# Mutating a minibinder against a metallo-beta-lactamase domain

The target was a metallo-beta-lactamase domain-containing protein from Candidatus Tagabacteria.

Target sequence: MTIKKIVVGPFETNCYLIADSRTKEVVIVDPGAEAEKILSTIKKSDLKPKFILLTHEHPDHAGALEFIVEAADIECRSARDGDEIELGNLKIKAMATSGHTPKSFCYFIEDNIFSGDTLFKRGIGRTDLEGGDYNAIKKSLRRLMEFPDNFKVWPGHGEKTTIAEEKKNNPFLTF

Starting binder: MERLLRELRRALRDRRLSRMDREMVRMMIDRFRSNGRNPDPRGPAGTMSKEQRERFYRSVDRFLRRLR

The predicted pose of the binder on its target:
């Protein structure tokens, strides 16, 4: 399995390409902008785009969606809490993590968490935009903290981190 | 810059603006009002450098030109 981060758009959103090394199949997570840069990276890496996943529908995470759907002839897969989604030989687990938005998700593959805008390095998602809910994000964050310490967290913005690091150093996880 | 903020506020009044672009404009306005910082004190820590703020302003200006 390979993970590539492409930073896109005015809010520097992390678009992730997650590929099965054996089948070369790739999922695009949060194609927020710069569709041609995303598609060019896929082509240069000899990857086969299969579908798109969104952690949430804010425009900085979904801004290139329609262009990529049309240009690559793929679809955005909707998810429900607890869904298992196949990508080649990989299994992606979806967990509903409402709070930043009502329909926010994290995606899990092996020991990796794609947390969108729920958990950041030393931060948590804002809840003051439309549909935000602080009590909901607290519940979601508690569920995330139950994962093993060595799990890697790939946030929607900023640097990657770990569950262990955020338990120790995140000032906003003291509920 | 006051000019970019005025143009963003004007764009919000355009009824032809798509839902996605309207949400983007709102997010950009919010970032301006916080001097480029995440306005939620519980969000990612840190203040944008002068260079990061200038990149953001250029991105906003580019976005506004595309709306024309």
């Amino acid at each position: 399995m390979t993970i590539k981060k492409i930073v896109v758009g005015p809010f520097e959103t992390n678009c992730y390409l997650i590929a099965d090394s054996r089948t070369k199949e790739v999922v695009i997570v949060d194609p927020g902008a710069e569709a041609e840069k995303i598609l060019s990276t896929i082509k240069k890496s000899d990857l086969k785009p299969k579908f798109i996943l969104l952690t949430h529908e804010h425009p900085d995470h979904a801004g290139a969606l329609e262009f990529i759907v049309e240009a690559a002839d793929i679809e955005c897969r909707s998810a429900r809490d607890g869904d298992e989604i196949e990508l080649g030989n990989l299994k992606i687990k979806a967990m509903a993590t409402s709070g930043h938005t009502p329909k926010s998700f994290c995606y899990f593959i092996e020991d990796n968490i794609f947390s969108g805008d729920t958990l950041f390095k030393r931060g948590i998602g804002r809840t003051d935009l439309e549909g935000g809910d602080y009590n909901a994000i607290k519940k979601s964050l508690r569920r995330l903290m139950e994962f093993p310490d060595n799990f890697k967290v790939w946030p929607g913005h900023g640097e990657k981190t770990t569950i262990a690091e955020e338990k120790k150093n995140n000032p906003f996880l003291t509920f | 810059m006051e000019r970019l903020l005025r143009e963003l506020r004007r764009a919000l009044r355009d009824r032809r603006l798509s839902r996605m672009d309207r949400e983007m404009v709102r997010m950009m306005i919010d970032r301006f009002r916080s001097n480029g910082r995440n306005p939620d004190p519980r969000g990612p820590a840190g203040t944008m450098s002068k260079e990061q703020r200038e990149r953001f302003y250029r991105s906003v200006d580019r976005f506004l030109r595309r709306l024309r």

All structures and binding effects described here were computed, not measured.

## 1. P41I

Pro41, in the binder's loop, only grazed target Phe172. Predictions placed P41I above the starting design, making it the template for further mutation. Ile41 lay against target Phe120, which probably suited a larger hydrophobic side chain. Nearby, binder Asp40 gained a backbone hydrogen bond with target Arg126 but approached the target's Asp60 and Asp117.

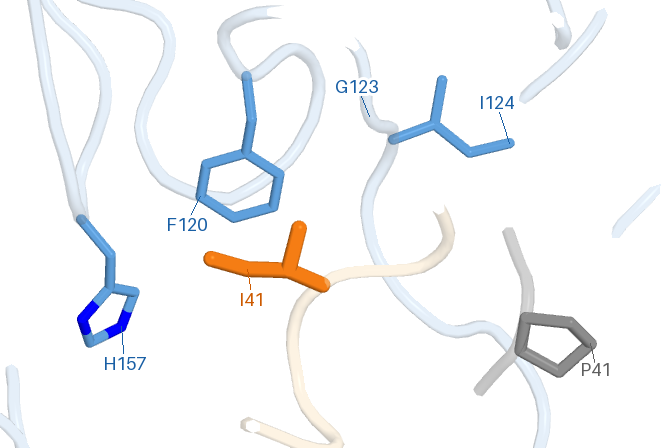
P41I near target Phe120 and His157, with the old binder superposed on the new pose (old side chain gray, new orange, target residues blue). In every panel, a dashed line is a polar contact in that particular model; the text follows the consensus of the predictions, so the two can differ.

## 2. E23M/D40S

Binder Glu23, in helix 2, rested on target Pro59, while Asp40 sat near those target aspartates. Neither mutant nor template emerged as the better predicted binder, so the template stayed. Met23 added target His58, and Ser40 replaced a like-charge encounter with a hydrogen bond to target Asp117. These apparent gains did not explain the tie.

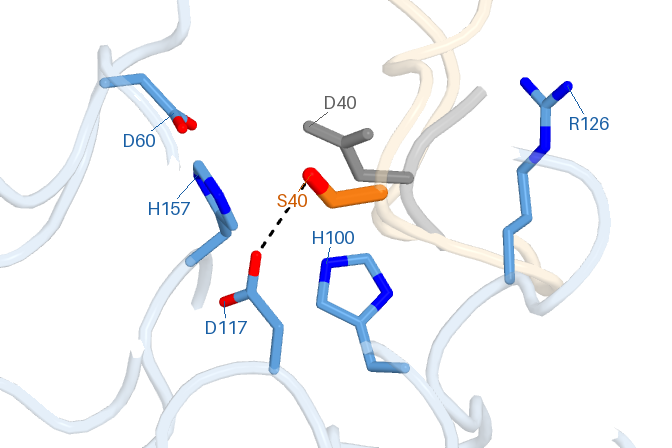
D40S among target Asp60, Asp117 and Arg126.

## 3. E23L/P44E/F56S

Binder Glu23 touched target Pro59, loop residue Pro44 met target Arg122 and Pro171, and Phe56 in helix 3 covered target Pro10 and Phe11. The mutations loosened the predicted hold. Leu23 added target His58 and Leu129, Glu44 formed a salt bridge with Arg122, and Ser56 hydrogen-bonded to Pro10's backbone. Losing the aromatic ring may have outweighed these gains.

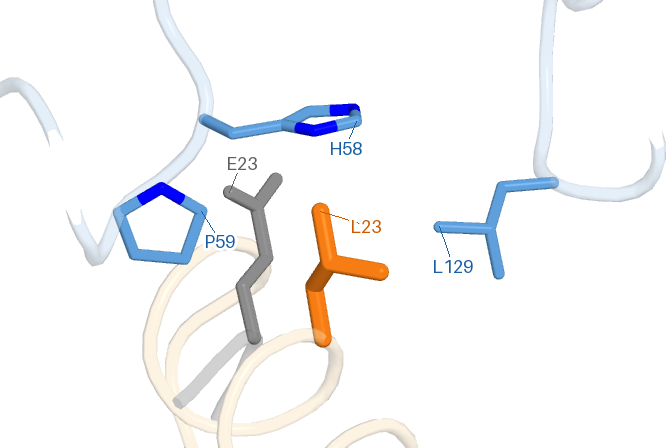
E23L beside target His58, Pro59 and Leu129.

## 4. R31S/N38I/R42V

Binder Arg31, in helix 2, leaned on target Phe11. In the loop, Asn38 brushed target His157 and Arg42 contacted target Ile124, Arg126 and Phe172. The mutant was predicted to outperform the template and replaced it. Ser31 still met Phe11, Ile38 settled against His157, and Val42 lost packing with Ile124 but kept their backbone hydrogen bond. The new nonpolar contact and less positive charge near Arg126 may have helped, though no mutation was isolated.

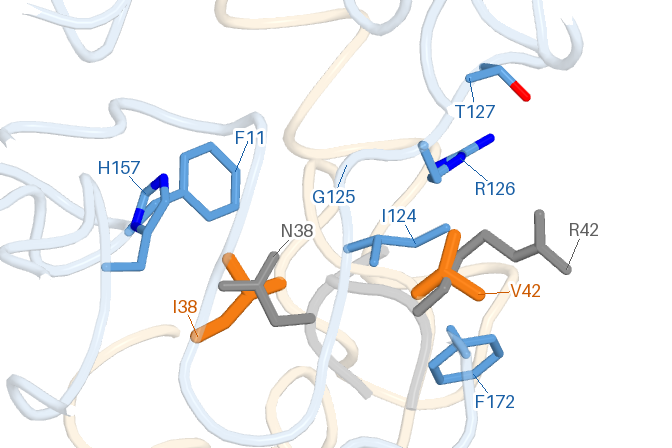
R42V and N38I near target Ile124, Arg126, His157 and Phe172.

## 5. E23D/D30P/R55K

Binder Glu23 touched target Pro59, while Asp30 (helix 2) and Arg55 (helix 3) formed salt bridges with target Arg126 and Glu12, respectively. Of the two designs, the template was by far the better predicted binder. The mutant could not be placed reliably. Pro30 was a natural suspect, since proline removes the charge and disrupts helices.

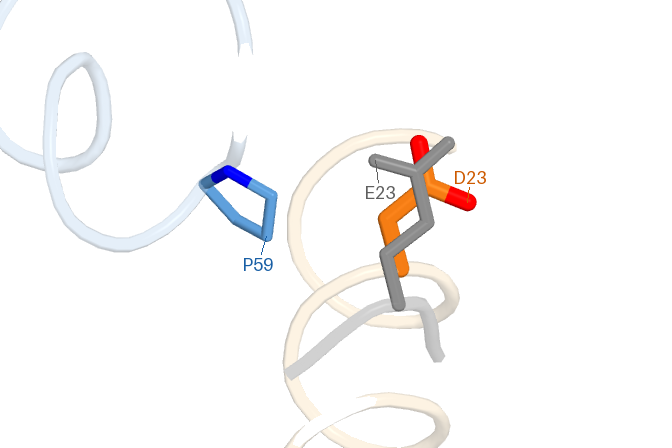
E23D beside target Pro59.

## 6. E23I/Q52Y/S59I

Binder Glu23 met target Pro59, and along helix 3, Gln52 skimmed target Glu12 and Ser59 touched target Pro10. The predicted hold became much looser, with no trustworthy binding geometry. Bulkier residues might have crowded helix 3 against the target, but there were no contacts to test that idea.

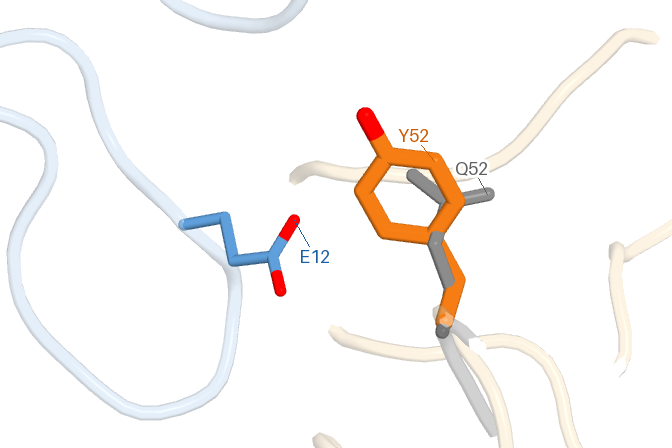
Q52Y near target Glu12, with the mutant superposed on the template's pose.

## 7. F56Y

Binder Phe56 lay across target Pro10 and Phe11. The calculations put F56Y below the template. Tyr56 kept both partners, so the contacts did not explain the drop. The added hydroxyl may have been costly to bury in this nonpolar patch.

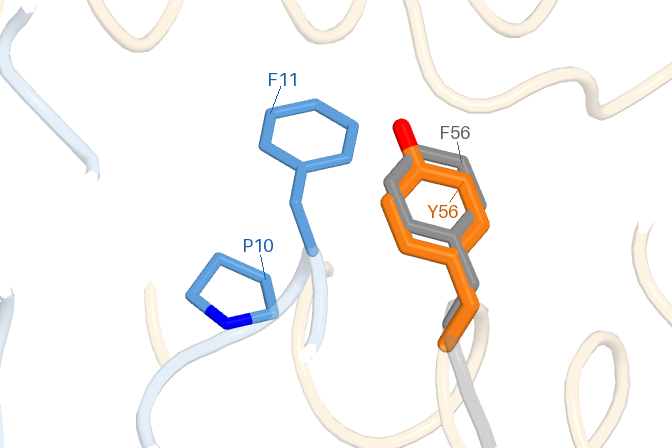
F56Y against target Pro10 and Phe11.

## 8. E23D/D30E/V42R

Binder Glu23 touched target Pro59, Asp30 paired with target Arg126, and Val42 met Arg126 and target Phe172. Neither design was the clearly better predicted binder, and the template was retained. Asp23 still touched Pro59, Glu30 preserved the salt bridge, and Arg42 regained packing with target Ile124. Asp23 thus seemed an unlikely sole cause of mutant 5's decline, and Val42 seemed dispensable.

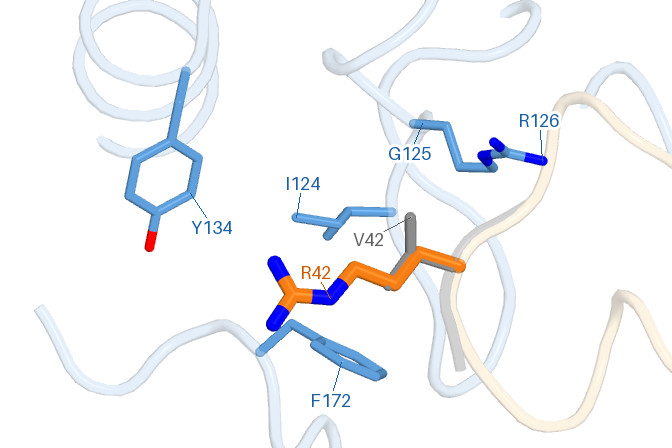
V42R near target Ile124, Arg126 and Phe172.

## 9. E23V/F56Q

Binder Glu23 rested on target Pro59, and Phe56 on target Pro10 and Phe11. The modelled grip weakened sharply, and no dependable complex emerged. Glutamine probably covered the nonpolar patch poorly, while valine is unfavorable in helices. Either could have contributed.

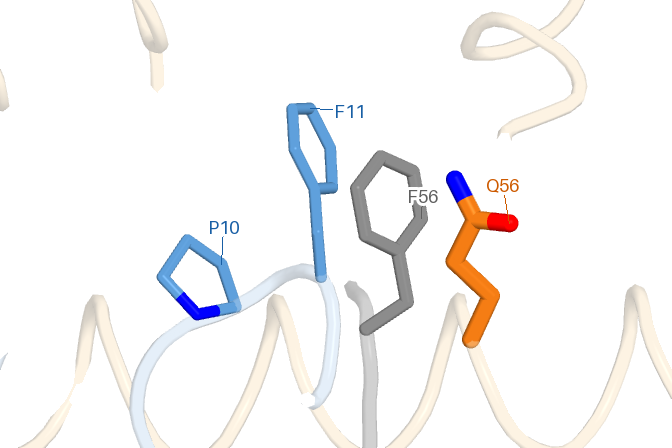
F56Q beside target Pro10 and Phe11.

## 10. P39R/I41L/A45T

In the binder's loop, Pro39 touched target Phe11, Ile41 contacted target Phe120 and His157, and Ala45 grazed target Lys121. Predictions put this mutant far below the template. Leu41 and Thr45 kept the same partners, but Arg39 lost Phe11 while retaining a backbone hydrogen bond to target Arg126. Binder Ile38 also left His157, Asp40 lost its hydrogen bond to target His58, and Met24 left target Pro10. Removing proline may have unsettled the loop.

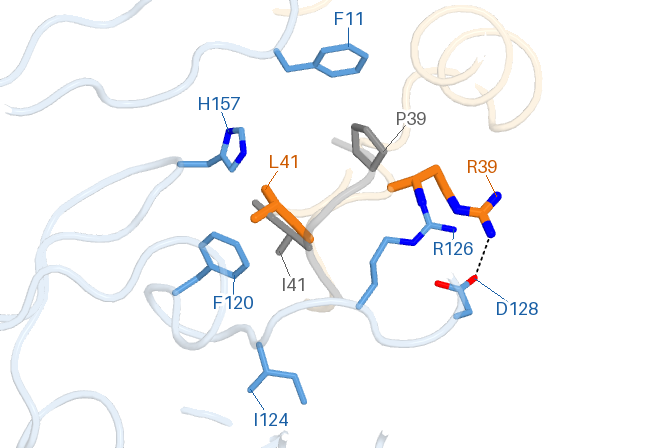
P39R and I41L near target Phe11, Phe120, Arg126 and His157.

## 11. S31D/Q52L

Binder Ser31 sat against target Phe11, and Gln52 lay just within reach of target Glu12. Between template and mutant, predicted binding strongly favored the template. The mutant's placement was uncertain. A carboxylate against Phe11 would plausibly be unfavorable, and leucine could offer Glu12 no hydrogen bond.

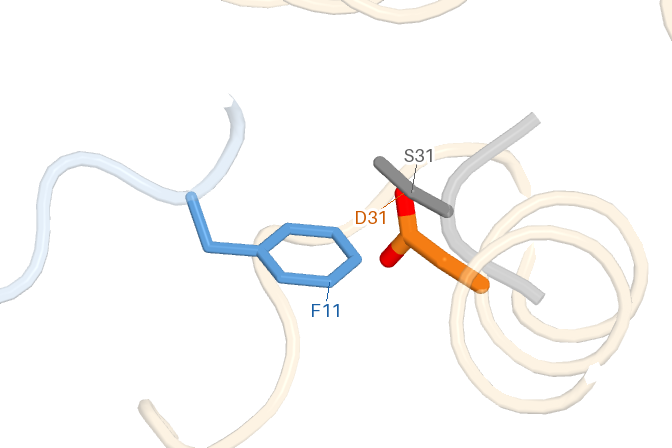
S31D beside target Phe11.

## 12. P39W

Binder Pro39 touched target Phe11 and made a backbone hydrogen bond to target Arg126. The mutation slackened the predicted hold. Trp39 kept both interactions and added target His58 and Leu129, yet binder Met24, Ile38 and Asp40 lost the same contacts as in mutant 10. Proline's constraint on the loop apparently mattered more than extra surface.

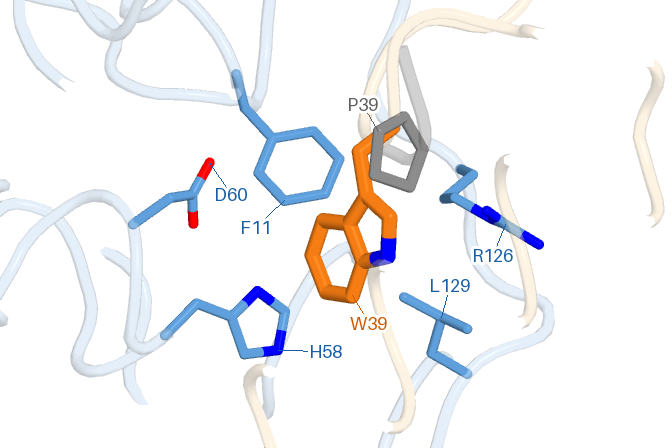
P39W among target Phe11, His58, Arg126 and Leu129.

## 13. M27N/P39Y/P44W

Binder Met27, in helix 2, spanned target Phe11, Pro59 and Asp60. Pro39 also met Phe11, while Pro44 skirted target Arg122 and Phe172. The mutant was predicted to bind far less well than the template and had no reliable pose. Shortening Met27 to a polar residue and removing both loop prolines could each have hurt.

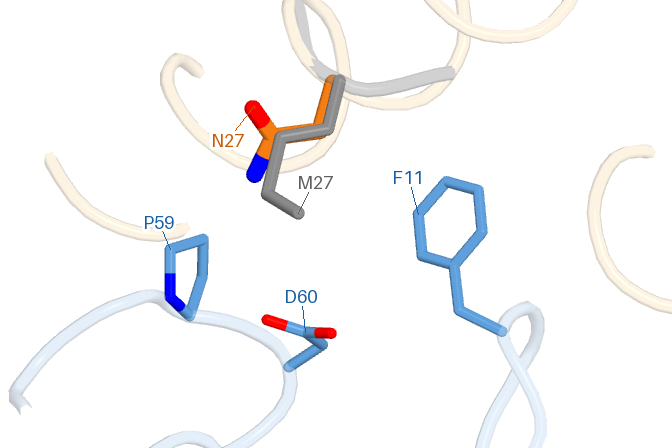
M27N near target Phe11, Pro59 and Asp60, with the mutant superposed on the template's pose.

## 14. M27R/R55M/F56L

Binder Met27 and Phe56 both contacted target Phe11, and Arg55 paired with target Glu12. The better predicted binder was the template, by a wide margin. No credible arrangement was found for the mutant. It put charge into a largely nonpolar contact, removed a salt bridge and lost an aromatic ring, so the cause remained ambiguous.

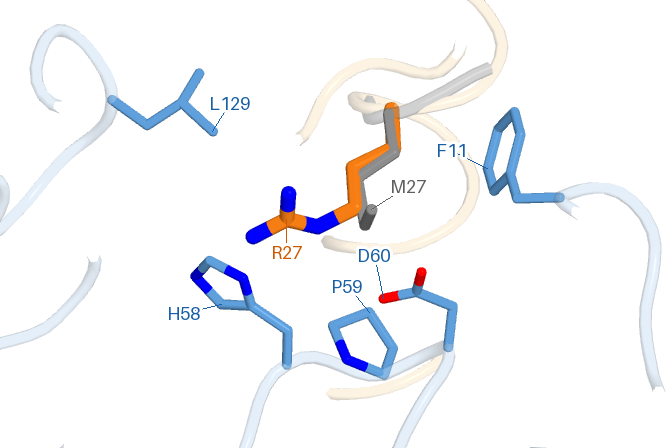
M27R near target Phe11, Pro59 and Asp60.

## 15. D40V/F56L

Binder Asp40 hydrogen-bonded to target His58 and His100 but lay near target Asp60 and Asp117. Phe56 covered target Pro10 and Phe11. The computed hold was looser. Val40 contacted His100 and target His157, and Leu56 kept both of phenylalanine's partners. Valine removed the like charge but could not hydrogen-bond through its side chain, which, together with leucine's smaller surface, may explain the loss.

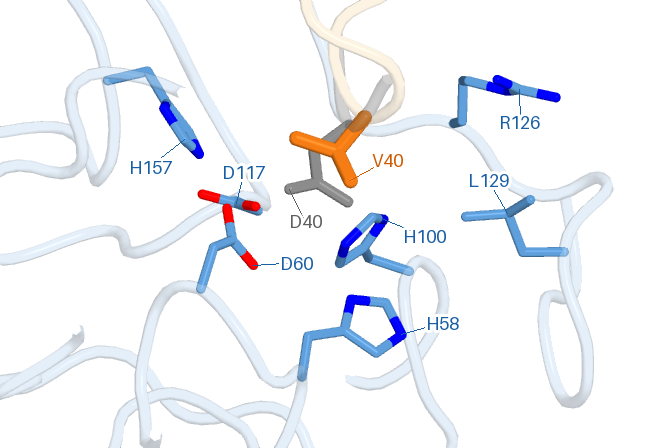
D40V among target His58, Asp60, His100, Asp117 and His157.

## 16. D40S/S59A

Binder Asp40 faced that same cluster of target histidines and aspartates, and Ser59 touched target Pro10. Predictions placed this mutant far above the template, and it was adopted. Ser40 hydrogen-bonded to target Asp117 and His157 and kept its backbone bond with target Arg126, while Ala59 stayed against Pro10. Serine probably relieved repulsion, and alanine suits both a helix and a nonpolar neighbor. However, D40S had only tied in mutant 2, alongside E23M on an earlier template, so neither mutation could take sole credit.

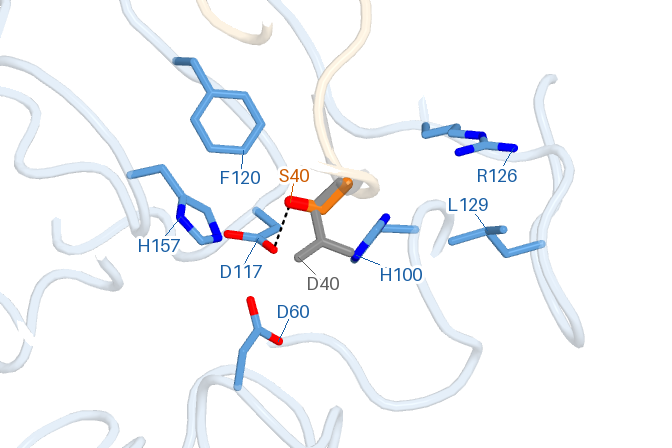
D40S among target Asp60, Asp117, Arg126 and His157.

## What the predictions favored

The best design carried R31S/N38I/D40S/P41I/R42V/S59A. It had a confidently modelled interface and was predicted to bind far better than the starting design.

Final binder: MERLLRELRRALRDRRLSRMDREMVRMMIDSFRSNGRIPSIVGPAGTMSKEQRERFYRAVDRFLRRLR

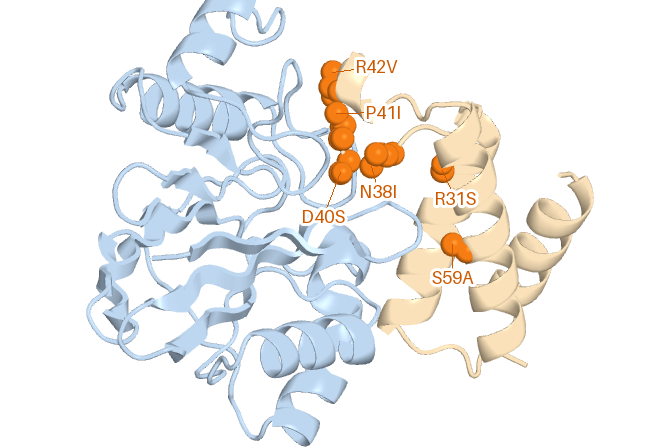
The whole final complex, with the target pale blue, the binder pale orange and side chains differing from the start as orange spheres.

The predictions favored nonpolar cover for target Pro10, Phe11 and Pro59, supplied by binder Met20, Met24, Met27, Met28, Met48, Phe56 and Ala59. Salt bridges accompanied it: an acid at binder position 30 for target Arg126, and binder Arg55 for target Glu12.

In the binder's loop, they favored Pro39, hydrophobic Ile38 and Ile41 against target His157 and Phe120, and small, neutral, polar Ser40 beside target Asp117. Backbone hydrogen bonds tied this loop to target Ile124 and Arg126, and position 42 accepted valine or arginine.

They argued against replacing binder Phe56 or Pro39, as even single substitutions lowered predicted binding. Polar or charged residues at binder position 27, aspartate at 31 and proline at 30 also looked best avoided, although these were seen only in combination with other mutations.